Researcher: The target is a GIY-YIG domain-containing protein from Xanthobacteraceae, possibly just one domain of it. The site is largely helical, with some strand and loop residues, and the binder is an 85-residue minibinder.

Target sequence: MSDSSELPCPWSAYLVECGDGSLYCGVAIDVERRMRDHATPKGARYVRGHGGVKRLLWSRPFASRGAALRAELRIKALPRRAKLDLAATGAMPGGWPE

Starting binder: SEKERRLRKIREFKRRLRRYEKAGKSEKAYRAFLEEILKALGGSPERLAALDVEENPDAGISVREQLREYTKIILEELLEEALAQ

This is the structural model for those sequences.
Amino acid sequence: MSDSSELPCPWSAYLVECGDGSLYCGVAIDVERRMRDHATPKGARYVRGHGGVKRLLWSRPFASRGAALRAELRIKALPRRAKLDLAATGAMPGGWPE
Amino acid sequence: SEKERRLRKIREFKRRLRRYEKAGKSEKAYRAFLEEILKALGGSPERLAALDVEENPDAGISVREQLREYTKIILEELLEEALAQ
Repeated sequence: MSDSSELPCPWSAYLVECGDGSLYCGVAIDVERRMRDHATPKGARYVRGHGGVKRLLWSRPFASRGAALRAELRIKALPRRAKLDLAATGAMPGGWPE
Repeated sequence: SEKERRLRKIREFKRRLRRYEKAGKSEKAYRAFLEEILKALGGSPERLAALDVEENPDAGISVREQLREYTKIILEELLEEALAQ
């Protein structure tokens, strides 16, 4: 991974289905690497505790870290049905922050 | 009124957040602060998920930074909701 601290690098928000069916939302610069990291001590304890990554349901790059974090919080606040609808359509009711 | 009390609480929490930022408060302090805010104002199980923050070395963002940003965002959302009532 290049040194992205000084270069523009899109932050993404993502939604994962865990092995036990739980949904997990996070942010990452490199979503594919983050999915691999979830199987290691670098990954989220939540994901490991719920059976690991079953599949990546959705991800989207944002213009800034702040936008990705706002999106993450919005997604976390959604009920399960709405999270699954987001994964199926890519659409957030009311649009995305920024 | 309830709206006025809620707005006063939100504004007080925003002032405290600025003091936390100036003081360089720890991750533990930010976590406890966000918990206090959510118990007082937010209540939502979905918002409590904001406390489920873990180190993310790939992104170069600390847990303290994430908690600080989440607290700011949640207070802004609560303020907007209260003003819309």

How do they meet?

Modeller: Every structure and binding outcome here is computed, with nothing measured. The binder's fourth helix lies against target Leu69, Arg70 and Leu73, while the preceding loop reaches target Trp11, Val27 and the stretch from Ala44 to Tyr46.

Researcher: Each trial mutates the incumbent, the best binder so far. What comes of arginine in place of Glu46 and phenylalanine in place of Glu54?

Modeller: By the model, binding is about as likely, so the incumbent stays. Arg46 loses contact with target Ala77. Phe54 still rests against target Arg45 but gives up glutamate's hydrogen bonds to the target backbone. The binder shifts, losing Asn56's bond to target Val27 and bringing Ala50 against target Lys76, which may compensate.

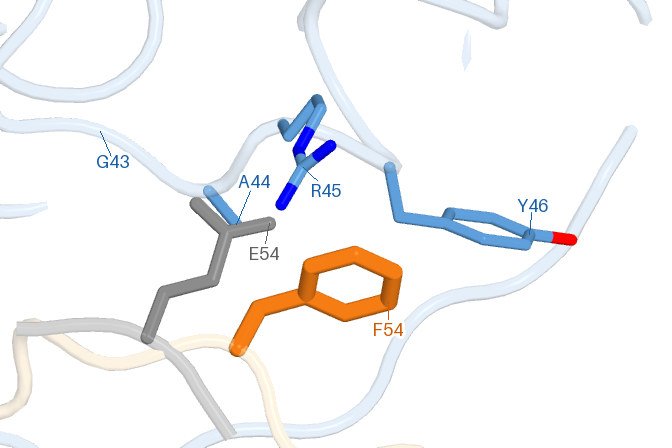
Phenylalanine (orange) in place of Glu54 (gray), with target residues Gly43 to Tyr46 in blue. These views use one predicted model apiece and draw its polar contacts as dashes; the text goes by what most predictions agree on, which may be fewer bonds.

Researcher: And serine in place of Ala50?

Modeller: The model makes this less likely to bind. Ala50, in the third helix, only grazes target Leu73, and the variant has no reliable placement. Serine's weaker preference for helices may contribute.

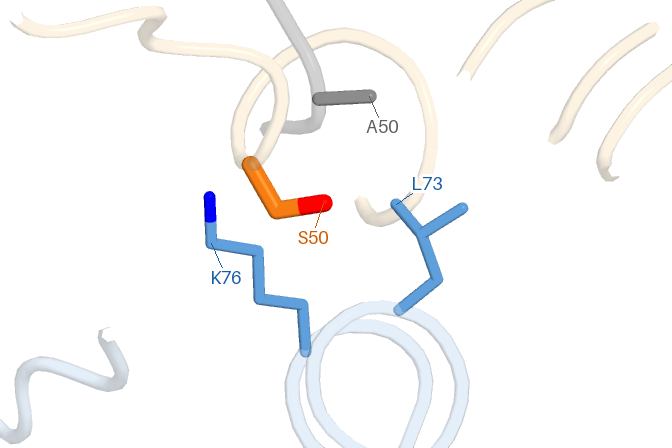
Serine in place of Ala50, overlaid on the earlier pose near target Leu73 and Lys76.

Researcher: What about arginine in place of Glu36, with asparagine in place of Asp52?

Modeller: Binding is predicted to be less likely. Glu36, in the second helix, has no lasting target contact, and loop residue Asp52 just brushes target Lys76. The variant cannot be placed confidently, and these contacts do not explain why.

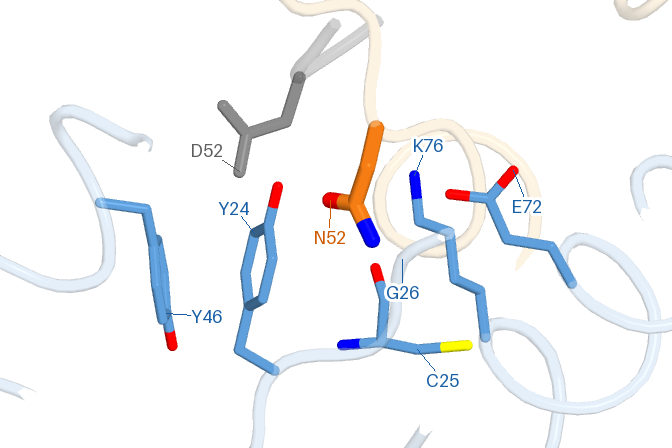
Asparagine in place of Asp52, overlaid on the earlier pose near target Tyr46, Glu72 and Lys76.

Researcher: How does arginine in place of Ile73 fare?

Modeller: It is less likely to bind, by the model. Ile73, in the fourth helix, nestles against target Arg70 and Leu73. With arginine, no dependable pose emerges; a positive charge probably suits neither that leucine nor the target's nearby arginines.

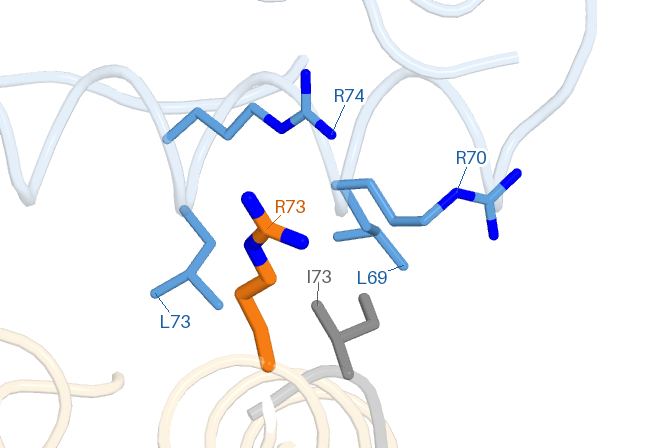
Arginine in place of Ile73, beside target Leu69, Arg70, Leu73 and Arg74.

Researcher: Glutamate in place of Asp52?

Modeller: The predicted chance of binding is much the same, and the starting design remains the incumbent. The longer acid loses a faint contact with target Lys76, which apparently contributes little.

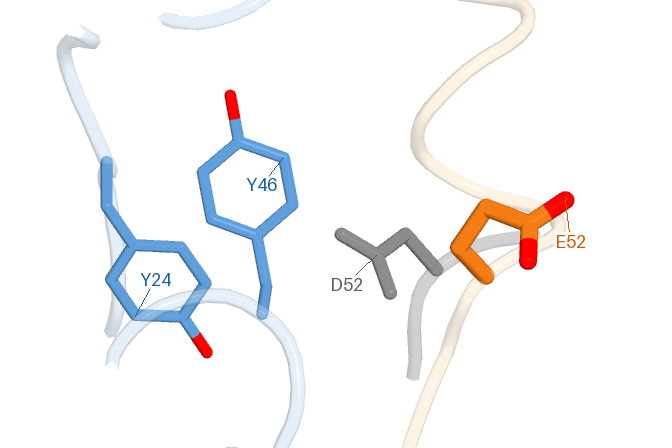
Glutamate in place of Asp52, with target Tyr24 and Tyr46.

Researcher: What about asparagine in place of Asp52, with tyrosine in place of Gln66?

Modeller: This is far more likely to bind, by the model, and both mutations carry forward. Asn52 only skims target Lys76, as aspartate does. In the fourth helix, Gln66 has no steady partner, whereas Tyr66 lies against target Leu69 and Glu72 and hydrogen-bonds to the latter. A ring tipped with a hydroxyl plausibly suits this mixed surface, though this trial cannot separate the mutations.

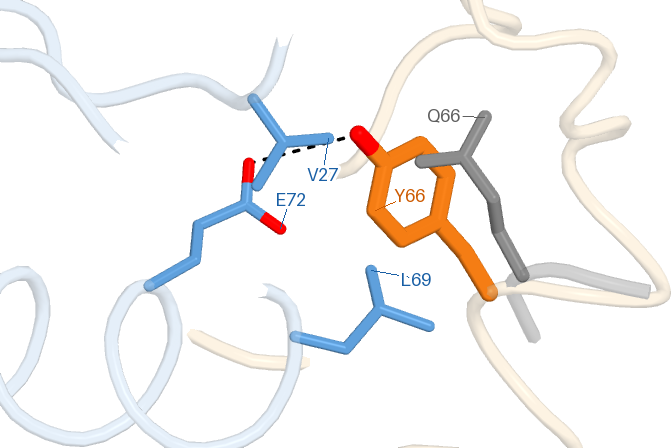
Tyrosine in place of Gln66, with target Val27, Leu69 and Glu72.

Researcher: And valine in place of Glu46, with aspartate in place of Ala59?

Modeller: The model finds binding far less likely. In the incumbent, third-helix Glu46 meets target Ala77 and loop residue Ala59 meets target Trp11; the variant has no trustworthy pose. A charge against tryptophan or a branched valine within a helix could each be costly.

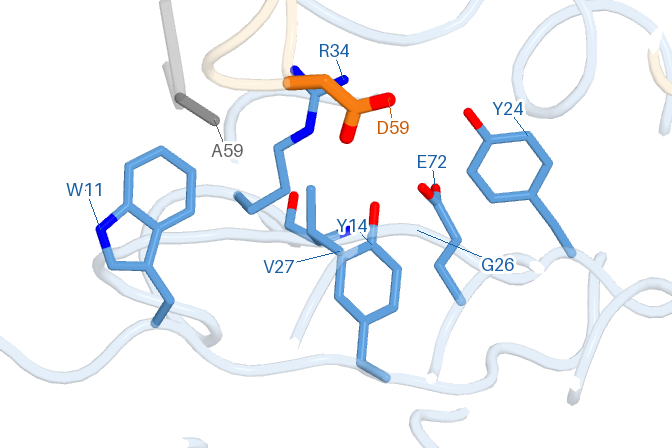
Aspartate in place of Ala59, overlaid on the earlier pose near target Trp11, Val27 and Arg34.

Researcher: Asparagine in place of Glu54, together with glutamine in place of Tyr66?

Modeller: That pair is far less likely to bind in the prediction, and its placement is uncertain. It removes both the acid that bonds to the backbone of target Arg45 and Tyr46 and the ring against target Leu69 and Glu72. Either loss could matter.

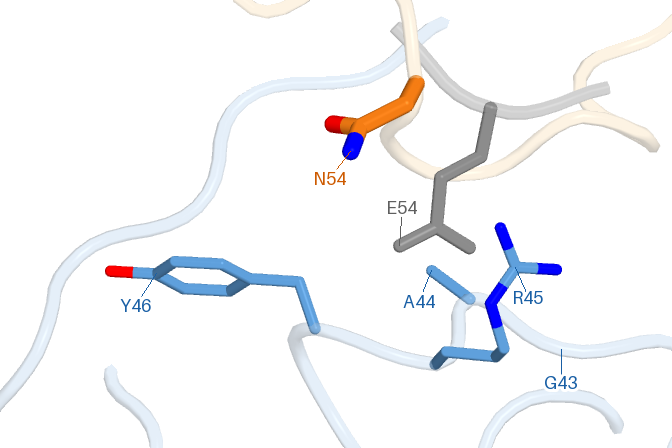
Asparagine in place of Glu54, overlaid on the earlier pose near target Gly43 to Tyr46.

Researcher: What does serine in place of Asn56 do?

Modeller: Modelled binding becomes far less likely. Asn56, in the loop, hydrogen-bonds to the backbone of target Val27, while serine merely grazes target Arg34. The binder shifts, and Glu54 loses its backbone bonds, although the fourth helix gains contacts. Serine may be too short to hold the loop in position.

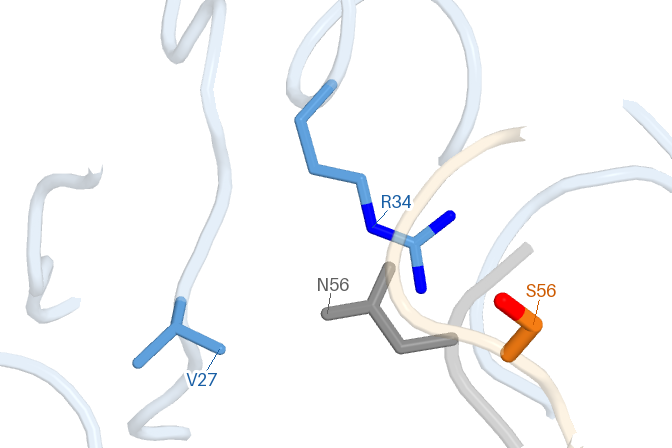
Serine in place of Asn56, with target Val27 and Arg34.

Researcher: Lysine in place of both Glu54 and Glu69?

Modeller: By the model, this is far less likely to bind. The binder sits differently, with Lys54 making no steady contact and fourth-helix position 69 moving from target Leu69 to Leu73. Reversing these charges probably disagrees with such an arginine-rich site.

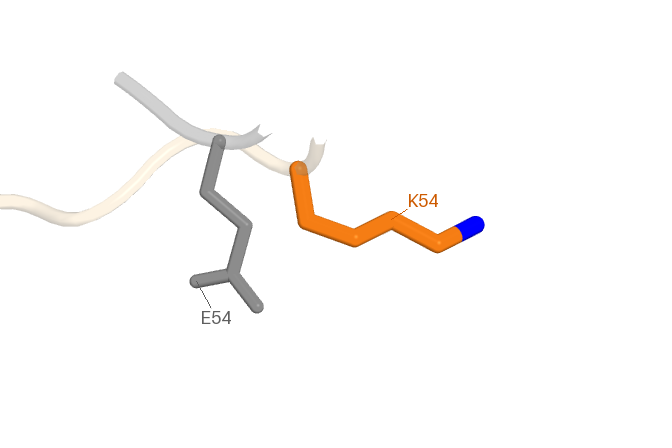
Lysine in place of Glu54, with the old binder overlaid on the new pose and no target residue close enough to draw.

Researcher: And aspartate in place of Glu55?

Modeller: It is more likely to bind, by the model, and becomes the incumbent. Either acid only brushes target Arg34, so the contacts leave the gain unexplained. The shorter side chain might favor the loop's bound shape.

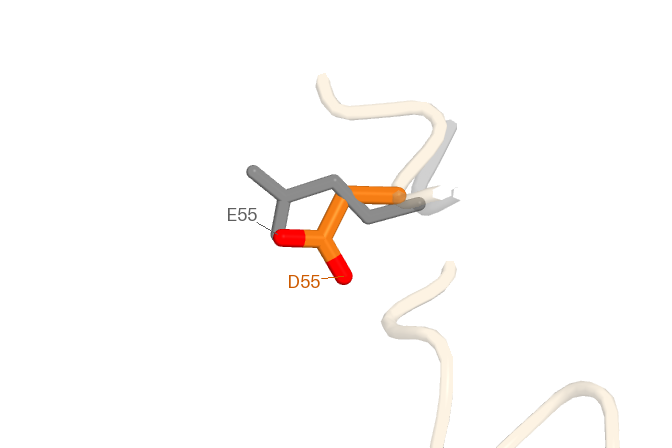
Aspartate in place of Glu55, with no target residue near enough to show.

Researcher: How about lysine in place of Leu48?

Modeller: The model rates binding more likely, so this mutation is kept. Neither side chain at this third-helix position touches the target consistently, and the contacts offer no explanation.

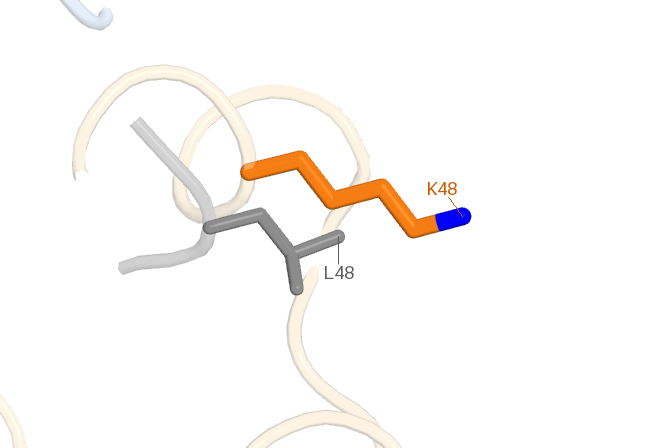
Lysine in place of Leu48, with no target residue within drawing range.

Researcher: Threonine in place of Ile61, with leucine in place of Glu65?

Modeller: Predicted binding is far less likely. Loop position 61 still meets target Trp11, and fourth-helix position 65 still skims target Arg65. Elsewhere, Asp58 loses its salt bridge to target Arg34 and Tyr66 its hydrogen bond to target Glu72, while Glu46 moves from target Ala77 to Leu73 and Arg74. Polar threonine may cover tryptophan less well, but neither mutation is isolated.

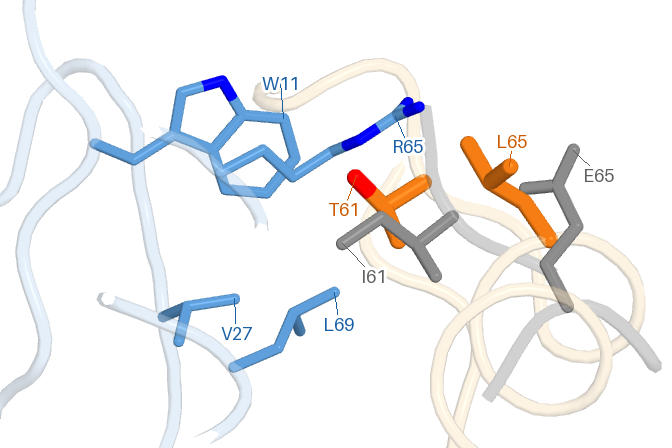
Threonine in place of Ile61 and leucine in place of Glu65, with target Trp11, Val27, Arg65 and Leu69.

Researcher: What about glutamine in place of Tyr66 alone?

Modeller: The design is far less likely to bind, by the model. Glutamine keeps none of tyrosine's contacts with target Leu69 and Glu72. Despite some new contacts elsewhere, Ala49 and Asn52 lose their hold on target Lys76, and Pro57 leaves target Lys42. This isolates the tyrosine's value and suggests it helps seat the wider interface.

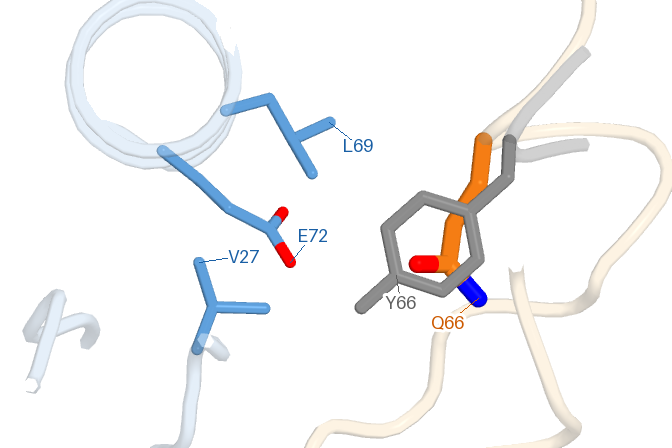
Glutamine in place of Tyr66, with target Val27, Leu69 and Glu72.

Researcher: And valine in place of Glu54?

Modeller: The model puts binding as far less likely. Valine's side chain cannot hydrogen-bond to the backbone of target Arg45 and Tyr46, and it makes no steady contact. The binder shifts, also losing contacts with target Lys42 and Lys76.

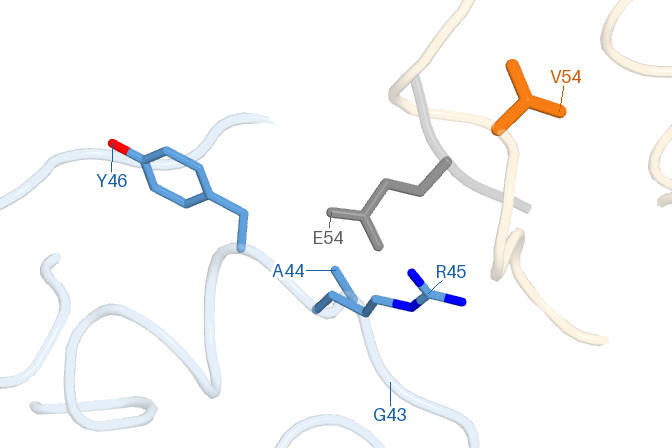
Valine in place of Glu54, with target Gly43 to Tyr46.

Researcher: Threonine in place of Val53, with glutamine in place of Glu54?

Modeller: Together they make binding far less likely in the model. Loop position 53 loses its light touch on target Lys76, and Gln54 only grazes target Arg45. A neutral amide may accept backbone hydrogen bonds less well than a carboxylate, though threonine could share the blame.

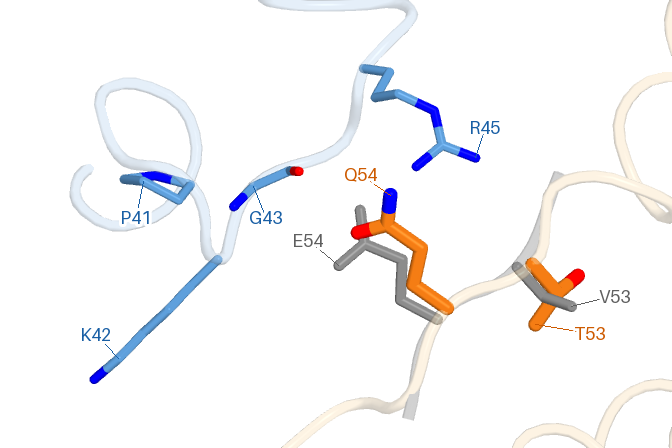
Glutamine in place of Glu54 and threonine in place of Val53, with the old binder overlaid on the new pose near target Lys42 and Arg45.

Researcher: What does aspartate in place of Glu54 give?

Modeller: A design far less likely to bind, by the model. Asp54 still lies against target Ala44 and Arg45 and bonds to the target's Tyr46 backbone, but it trades the Arg45 backbone bond for a salt bridge. Charge alone seems insufficient, and glutamate's reach probably matters in this pose. Phenylalanine is tolerated here only in an earlier design, with another mutation and a shifted pose.

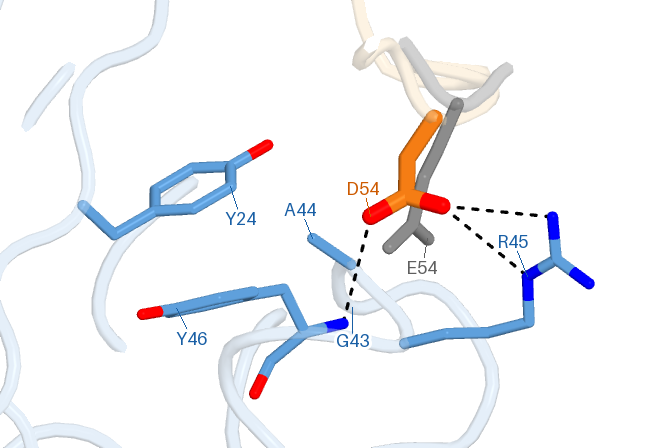
Aspartate in place of Glu54, with target Tyr24 and Gly43 to Tyr46.

Researcher: Which design comes out best?

Modeller: The one with lysine in place of Leu48, asparagine in place of Asp52, aspartate in place of Glu55 and tyrosine in place of Gln66. By the model, it is far more likely to bind than the start, and its interface is confidently predicted.

Final binder: SEKERRLRKIREFKRRLRRYEKAGKSEKAYRAFLEEILKALGGSPERKAALNVEDNPDAGISVREYLREYTKIILEELLEEALAQ

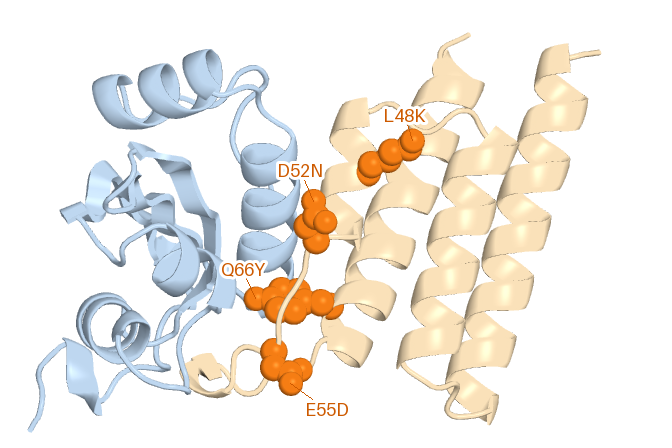
The final complex, with the target pale blue, the binder pale orange and side chains that differ from the start as orange spheres.

Researcher: So what does this target want from a binder?

Modeller: The predictions favor a helix covering target Leu69 and Leu73, with tyrosine at binder position 66 reaching target Glu72 and a nonpolar isoleucine at binder position 73. Alongside it, they favor a loop that hydrogen-bonds to the target backbone through Glu54 and Asn56. Nonpolar Ala59 and Ile61 seem suited to target Trp11, though that evidence comes from paired mutations. Binder Lys48 and Asp55 are also favored, for reasons the contacts do not show.

On the binder, the predictions argue against shortening Glu54 or Asn56, even to similar residues, and against glutamine at 66, serine at 50 or arginine at 73.